The target is a DNA-binding protein from Opitutaceae, with the sequence: MGLTLGKRTSREGKEMNTPASLPNGDEFLLLPEIAPVLRCSVKTVRRLIQDGKLKSVKIRGRVFVLKSAFHDYFHRIKKTR

The starting design is an antibody Fv, numbered sequentially along each chain: VH: EVQLVESGAEVKKPGSSVKVSCKASGGSLRNNVTTWVRQAPGQGLEWVGGFAPRFDNTNYAQKFQGRVTITADESTSTAYMELTSLTSEDTAVYYCARYQLGTFDMRIPWGQGTLVTVSS VL: DIQLTQSPSSLSASVGDRVTITCQASQDIDNYLNWYQQKPGKAPNLLIYDASNLSTGVPSRFRGSGSGTDFTFTISSLQPEDIATYYCQQLENTPYTFGQGTRLEIK

Predicted starting complex, target first:
């Protein structure tokens, strides 16, 4: 599964703005999506990424967090429902 | 093309409650964050709160804490906002909005708005 | 809470004019600022996200710039259909507050 969305979708002659789906039900999460779950600001999430505490993926210049990476981090630091 | 359709206008008495619905139509069910924004007549936009169903996570503006409950029913693709202990200050149009997940650009479909009038 | 202050609160301009609206945040919000257009009786419509990115389908005469606390929204050549109220919104931290709005009219 390629991270380069344009290579998979450009062969149909249409531009795709959608990240590729991942196997095993993993997903790309936006930073404004996860910051409220952590009860922090997006700036704090970016600092966690910069410090290597939360793994991220960069696609077309935008930063995403894999759902699996977020769950690993969240379980490591505190309990949740 | 996701479209959000809200429930109809309501007239309420002070002290009562209102529950506004927001149904996604023309698209499939998504794990979207649903946001509620209100606008009093002639006034600006005010963020009420949001709900992320995949994380069972709500966030409310402090002024609504304790009076608002935002929920969703994924089987019907419908979000709800309930506001209790209504006063005339709660008279407003209530909008729902949802992030369009899975895109590189940001898209935000909005409902048409639900007028809630609180009068004695 | 992060407060957003827009300037001016209202303005009138002629078709073809360059229009500039500012939004100032009470604290650093990086680039997590959206701009919306709202026409009377309608829901807001997203124009610009992350301070400077044009939402799909939005005309190129709309532009946003800035970061940190000071943000600018510009219409390069005002059109009659641009009569609306414009709002900024920060998405740095909940509650995701809006500016008070700028009402734009055509002379």
């Amino acid at each position: 599964m390629g991270l380069t969305l344009g290579k998979r979708t450009s062969r149909e002659g249409k531009e795709m703005n959608t990240p590729a789906s991942l196997p095993n039900g993993d997903e790309f999460l936006l930073l404004p999506e996860i910051a409220p779950v952590l009860r922090c600001s997006v700036k704090t999430v970016r600092r966690l990424i910069q410090d290597g505490k939360l793994k991220s993926v960069k696609i077309r210049g935008r930063v995403f967090v894999l759902k699996s990476a977020f769950h690993d981090y969240f379980h490591r630091i505190k309990k949740t429902r | 093309e996701v479209q959000l359709v809200e429930s109809g206008a309501e007239v309420k008495k002070p002290g009562s409650s209102v529950k506004v619905s927001c149904k996604a139509s023309g698209g499939s069910l998504r794990n979207n964050v649903t946001t509620w924004v209100r606008q009093a007549p002639g006034q600006g936009l005010e963020w009420v709160g949001g709900f992320a169903p995949r994380f069972d996570n709500t966030n409310y503006a402090q002024k609504f804490q304790g009076r608002v409950t935002i929920t969703a029913d994924e089987s019907t693709s419908t979000a709800y906002m309930e506001l209790t202990s209504l006063t005339s200050e709660d008279t407003a149009v209530y909008y729902c909005a949802r992030y369009q997940l899975g895109t590189f650009d940001m898209r935000i479909p909005w409902g048409q708005g639900t007028l809630v009038t609180v009068s004695s | 809470d992060i407060q957003l202050t827009q300037s001016p609160s209202s303005l009138s301009a002629s078709v073809g004019d360059r229009v500039t609206i500012t939004c100032q945040a009470s604290q650093d919000i990086d680039n997590y600022l959206n701009w919306y257009q709202q026409k009377p009786g309608k829901a807001p419509n997203l124009l610009i996200y992350d301070a400077s990115n044009l939402s799909t389908g939005v005309p190129s005469r709309f532009r946003g710039s800035g970061s940190g606390t000071d943000f600018t929204f510009t219409i390069s050549s005002l059109q009659p259909e641009d009569i609306a109220t414009y709002y900024c919104q920060q998405l740095e931290n909940t509650p995701y507050t809006f500016g008070q709005g700028t009402r734009l009219e055509i002379k």

All structures and binding effects described here are inferred by computation, and none has been measured.

The first mutant carries VH F55Y, in CDR-H2, and its predicted binding is about the same as that of the starting design. The starting Fv cannot be placed on the target with confidence, so Phe55 has no reliable contacts to compare. Tyr55 lies against target Val37, Phe70 and Phe74, a hydrophobic group that can accommodate an aromatic ring, but the added hydroxyl brings no evident benefit. The starting design remains the current lead.

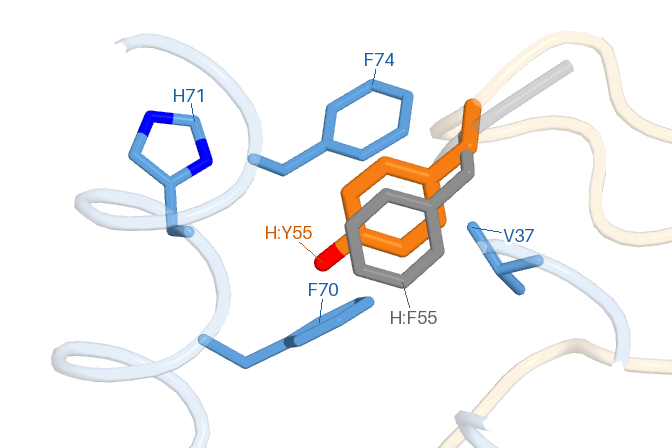
VH F55Y is shown near target Val37, Phe70, His71 and Phe74, with the old binder laid onto the new pose, the old side chain in gray, the new one in orange and target residues in blue. These views use one predicted model apiece and draw its polar contacts as dashes; only those that persist from model to model count as bonds in the text.

VH N57T in CDR-H2 and VH T103S in CDR-H3 are made together, and the mutant is predicted to bind worse. One substitution trades an amide for a branched alcohol, and the other removes a methyl group. Neither design has a dependable position on the target, so contacts cannot explain the decline, and it cannot be assigned to either substitution alone. Both are dropped.

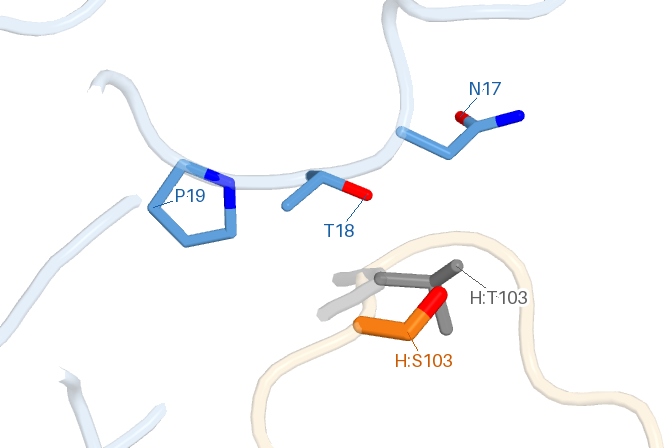
VH T103S is shown with target Asn17, Thr18 and Pro19.

With VH R54Y, in CDR-H2, the Fv is expected to be a stronger binder. Where Arg54 had no reliable placement, Tyr54 rests against target Lys67 and His71. The substitution probably helps by taking a positive charge away from the lysine, and the neutral ring also offers a surface for that residue's hydrocarbon chain. This mutant becomes the current lead.

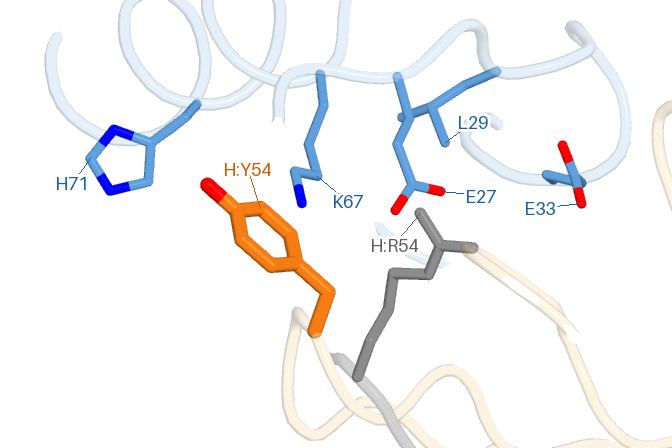
VH R54Y is shown with target Glu27, Leu29, Glu33, Lys67 and His71.

VH F104I, in CDR-H3, scores far above the current lead. Phe104 contacts target Leu3 and Ile59, whereas Ile104 sits against target Asn17, Thr18, Pro19 and Arg60 and makes a main-chain hydrogen bond with the backbone of Asn17. Next to it, the backbone of VH Thr103 gains a hydrogen bond to target Arg62, although VL Thr94 loses contact with target Pro36. A plausible reading is that the smaller, branched side chain stays hydrophobic while letting the loop's backbone approach the target. F104I is carried forward alongside R54Y.

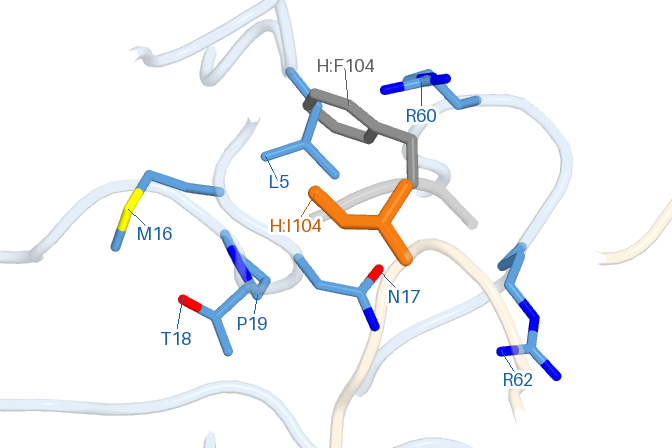
VH F104I is shown with target residues including Asn17, Thr18, Pro19, Arg60 and Arg62.

VH F55Y is tried again on this background, and predicted binding is much weaker. Phe55 nestles among target Leu29, Val37 and Phe70. Tyr55 keeps Val37 and Phe70 but exchanges Leu29 for Phe74, and the Fv shifts on the target. VH Tyr54 gains packing and a hydrogen bond with target His71, and VH Asn59 bonds to the backbone of target Pro36. CDR-H3, however, loses the contact of VH Leu101 with target Glu33, along with the backbone hydrogen bonds from VH Gly102 to Glu33 and from VH Thr103 to target Arg62.

The hydroxyl seems to fit the hydrophobic site poorly, at a cost that spreads to the neighboring loop. The same substitution may have been harmless in the starting design because there was no settled interface to disturb. Phe55 stays.

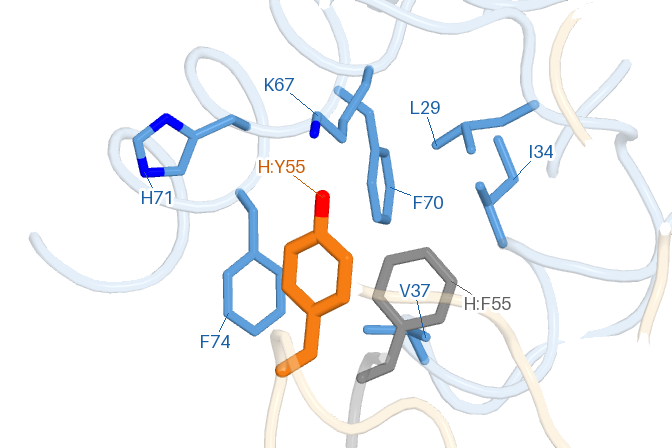
VH F55Y is shown with target residues including Leu29, Val37, Phe70, His71 and Phe74.

The next mutant combines VL D30S in CDR-L1 with VL Y96H in CDR-L3 and is a better predicted binder. Asp30 forms a salt bridge with target Arg46, which Ser30 only grazes. Tyr96 brushes target Pro32 and Pro36, and the smaller His96 brushes Pro36 alone. Elsewhere, VL Thr94 regains its contact with Pro36, while VL Asp28 loses a salt bridge with target Lys43. A smaller ring may let CDR-L3 settle closer, but the contacts do not readily explain a gain that comes with lost salt bridges, and neither substitution is tested alone. Both join the current lead.

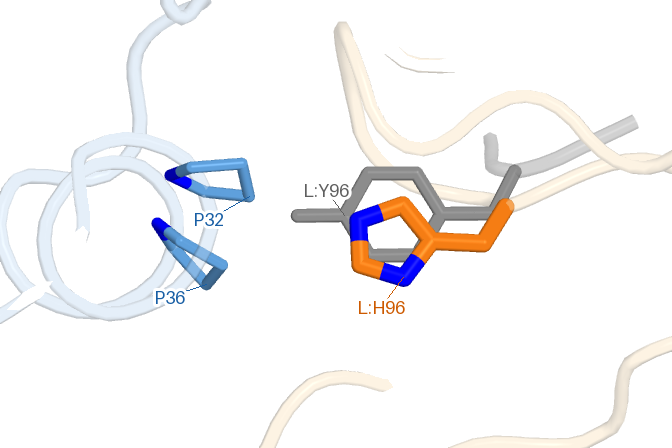
VL Y96H is shown with target Pro32 and Pro36.

VH T103A, in CDR-H3, is predicted to bind better. Thr103 touches target Asn17 and bonds through its backbone to target Arg62; Ala103 gives up the first contact and keeps the second. Around it, VH Ile104 gains target Phe28 and leaves Arg60, VH Asn31 forms a hydrogen bond to target Lys67, and VL Leu91 meets target Pro32. The useful part of this residue appears to be its backbone, and a small side chain may leave the surrounding loops more room to fit. This mutant is now the current lead.

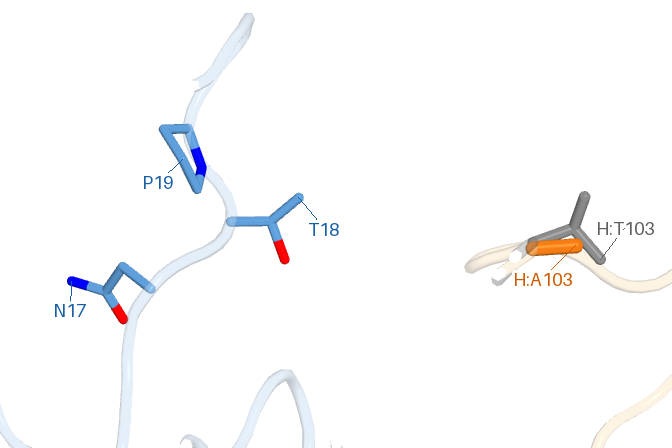
VH T103A is shown with target Asn17, Thr18 and Pro19.

VH Y54R restores the starting residue in CDR-H2 and gives a much poorer predicted binder. Like the tyrosine, Arg54 lies along target Lys67, but it brings two positive charges close together. VH Phe55 picks up target His71, while VH Ile104 loses target Phe28 and the salt bridge between VL Glu92 and target Arg46 breaks. Charge repulsion is the likely cause, in keeping with the earlier gain from the opposite substitution. Tyr54 is retained.

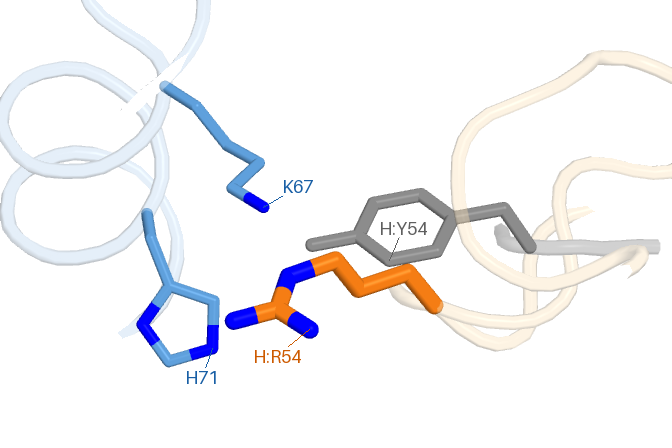
VH Y54R is shown with target Lys67 and His71.

VH Y99T, near the start of CDR-H3, leaves predicted binding essentially unchanged. Tyr99 leans on target Glu33, and the shorter Thr99 makes no consistent contact with the target. VH Ile104 meanwhile gains contacts with target Ala20 and Ile59. Either the ring contributes little or the new packing offsets its loss. With no advantage to the threonine, the current lead keeps Tyr99.

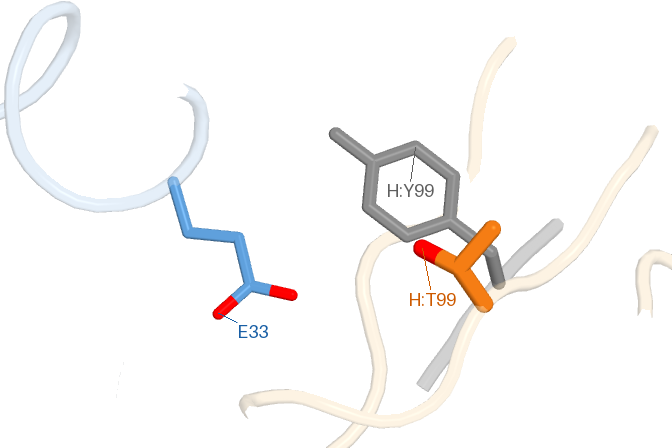
VH Y99T is shown with target Glu33.

The VH T58V mutant, altered in CDR-H2, scores about level with the current lead. Both threonine and valine make a hydrogen bond to target Arg39 through the backbone, and the only gain elsewhere is a contact between VH Ile104 and target Ile59. Valine has nearly the shape of threonine, and a main-chain bond has no need of the hydroxyl, which would explain the tolerance. The substitution is not adopted.

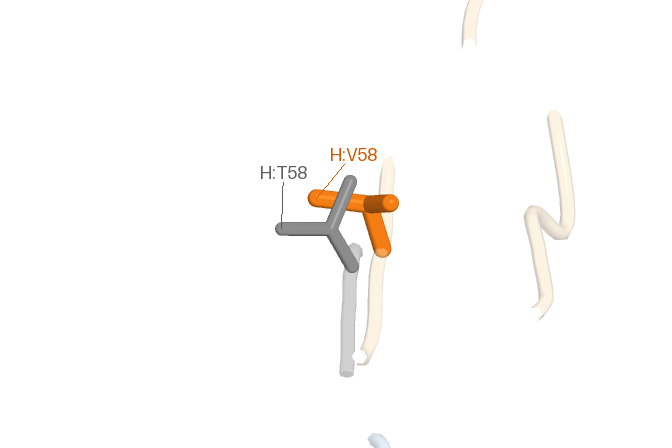
VH T58V is shown with no target residue close enough to be drawn.

VH L101T, in CDR-H3, is expected to be a weaker binder. Leu101 lies across target Leu29 and Glu33, whereas Thr101 makes a hydrogen bond to target Glu27 instead. The backbone bond from VH Gly102 to Glu33 disappears, as do the contact of VH Ile104 with target Phe28 and the salt bridge from VL Glu92 to target Arg46. New contacts, of VH Val33 with target Glu33, VH Asn59 with the backbone of target Pro36 and VH Ile104 with target Ile59, apparently fail to compensate. Leucine's longer, nonpolar side chain probably holds the loop where its backbone can reach Glu33. Leu101 stays.

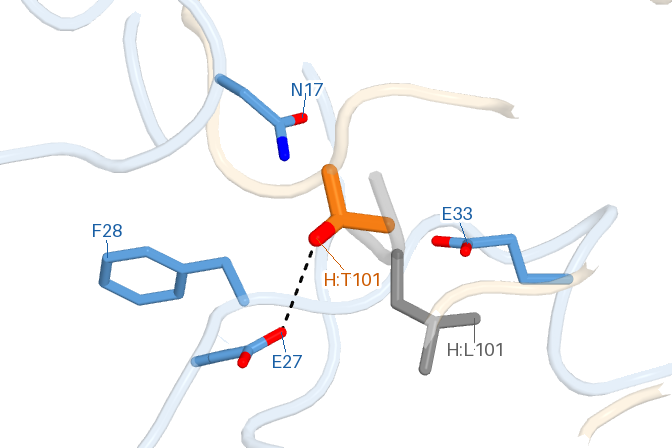
VH L101T is shown with target Asn17, Glu27, Phe28 and Glu33, with the old binder laid onto the new pose.

With VH F55H, in CDR-H2, the design is predicted to bind far worse. As tyrosine did, histidine keeps target Val37 and Phe70 but contacts Phe74 in place of Leu29. VH Asn31 gains packing and a hydrogen bond with target Glu27, yet CDR-H3 again loosens: VH Leu101 loses target Leu29, and VH Gly102 and Ala103 lose their backbone bonds to target Glu33 and Arg62, respectively. A larger polar ring and a smaller one thus have similar effects, which suggests that polarity matters more here than size alone. The current lead keeps Phe55.

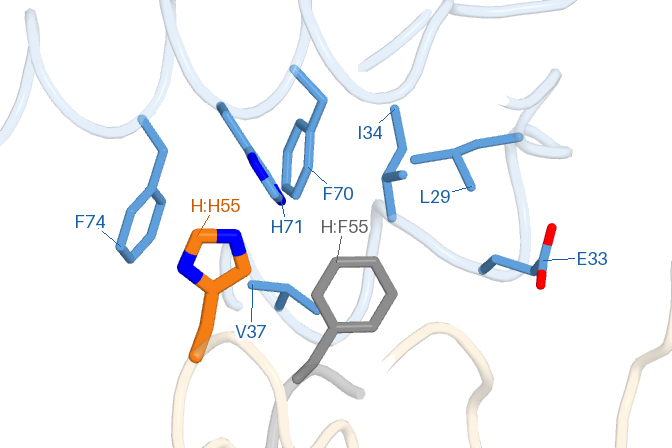
VH F55H is shown with target residues including Leu29, Glu33, Val37, Phe70 and Phe74.

Predicted binding holds about steady with VH D105N, in CDR-H3. Asp105 makes only glancing contact with target Arg60, while the neutral Asn105 forms a hydrogen bond to it. The aspartate is not in a salt bridge, so its charge is probably worth little, and the new bond brings no clear net gain. Asp105 is left in place.

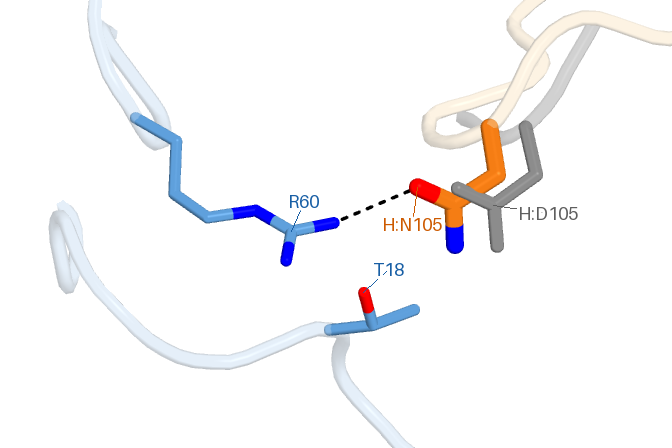
VH D105N is shown with target Thr18 and Arg60.

VL N93S, in CDR-L3, is predicted to bind about as well as the current lead. Asparagine and serine both sit against target Ser41, and VH Ile104 adds a contact with target Pro19. Either small polar side chain seems adequate beside this target loop. The current lead is unchanged.

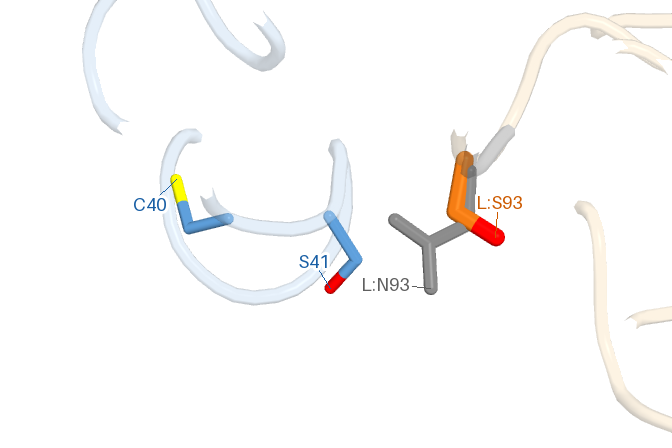
VL N93S is shown with target Cys40 and Ser41.

VH Y54E, in CDR-H2, gives a comparable predicted binder. Glu54 preserves the tyrosine's packing against target Lys67 and adds a salt bridge to it, as well as a hydrogen bond to target His71. VH Phe55 also reaches His71, and VH Asn59 bonds to target Arg39 and the backbone of target Pro36, but VH Asn31 loses its hydrogen bond to Lys67. That loss, together with the cost of stripping water from a carboxylate, may cancel the gains. The position evidently accepts a neutral ring or an acid much more readily than arginine. Tyr54 is kept.

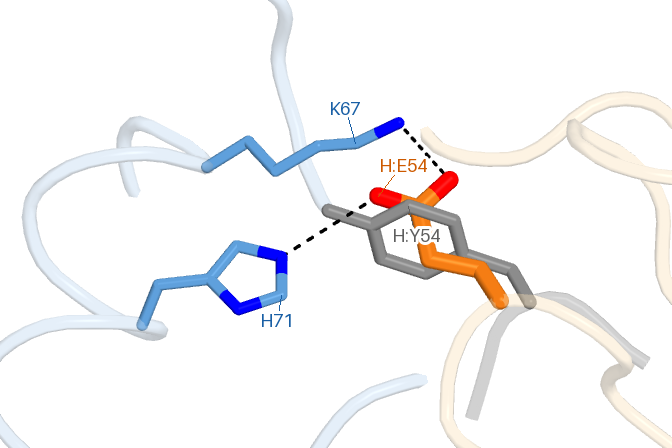
VH Y54E is shown with target Lys67 and His71.

The best design overall carries VH R54Y, T103A and F104I with VL D30S and Y96H. It is predicted to bind far better than the starting design, and its interface is modelled with confidence.

Its sequence is: VH: EVQLVESGAEVKKPGSSVKVSCKASGGSLRNNVTTWVRQAPGQGLEWVGGFAPYFDNTNYAQKFQGRVTITADESTSTAYMELTSLTSEDTAVYYCARYQLGAIDMRIPWGQGTLVTVSS VL: DIQLTQSPSSLSASVGDRVTITCQASQDISNYLNWYQQKPGKAPNLLIYDASNLSTGVPSRFRGSGSGTDFTFTISSLQPEDIATYYCQQLENTPHTFGQGTRLEIK

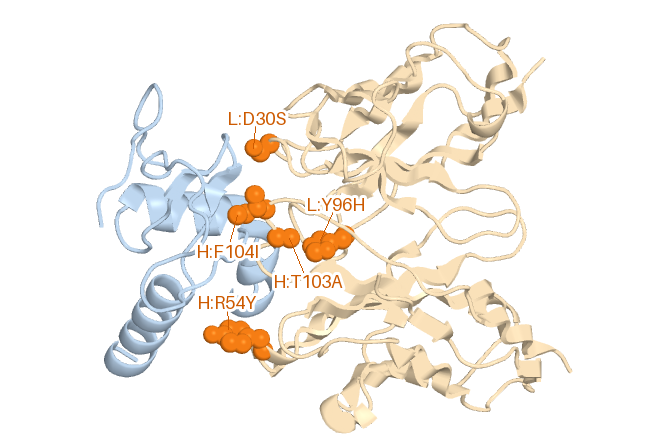
The whole final complex is shown with the target in pale blue, the binder in pale orange and the side chains that differ from the start as orange spheres.

The predictions favor a binder that covers the target's hydrophobic surface at Leu29, Val37 and Phe70 with nonpolar side chains. Phenylalanine is the best residue tried at VH 55, and leucine at VH 101 extends that packing across target Leu29 and Glu33. Beside target Lys67, VH 54 does about equally well as tyrosine or glutamate. In CDR-H3, alanine is favored over threonine at VH 103, and isoleucine strongly over phenylalanine at VH 104. In the final model Ile104 lies against target Phe28 and Phe64, while the backbone of VH Gly102 bonds to target Glu33 and those of VH Ala103 and Ile104 bond to target Arg62.

On the VL side, Tyr32, Leu91 and Thr94 between them cover target Pro32, Pro36 and Val42. VL Asp50 pairs with target Arg62, and VL Glu92 pairs with target Arg46 while bonding to the target backbone at Val42 and Lys43. These VL positions are not substituted, so their value is inferred from the model alone, and VL Ser30 and His96 are supported only as a pair. VH 58, 99 and 105 and VL 93 each tolerate the one alternative tried.

The predictions argue against a positive charge at VH 54, a polar ring at VH 55, a short polar side chain at VH 101 and a bulky ring at VH 104. They also disfavor changes that pull the CDR-H3 backbone away from target Glu33 or Arg62, even when new hydrogen bonds appear elsewhere.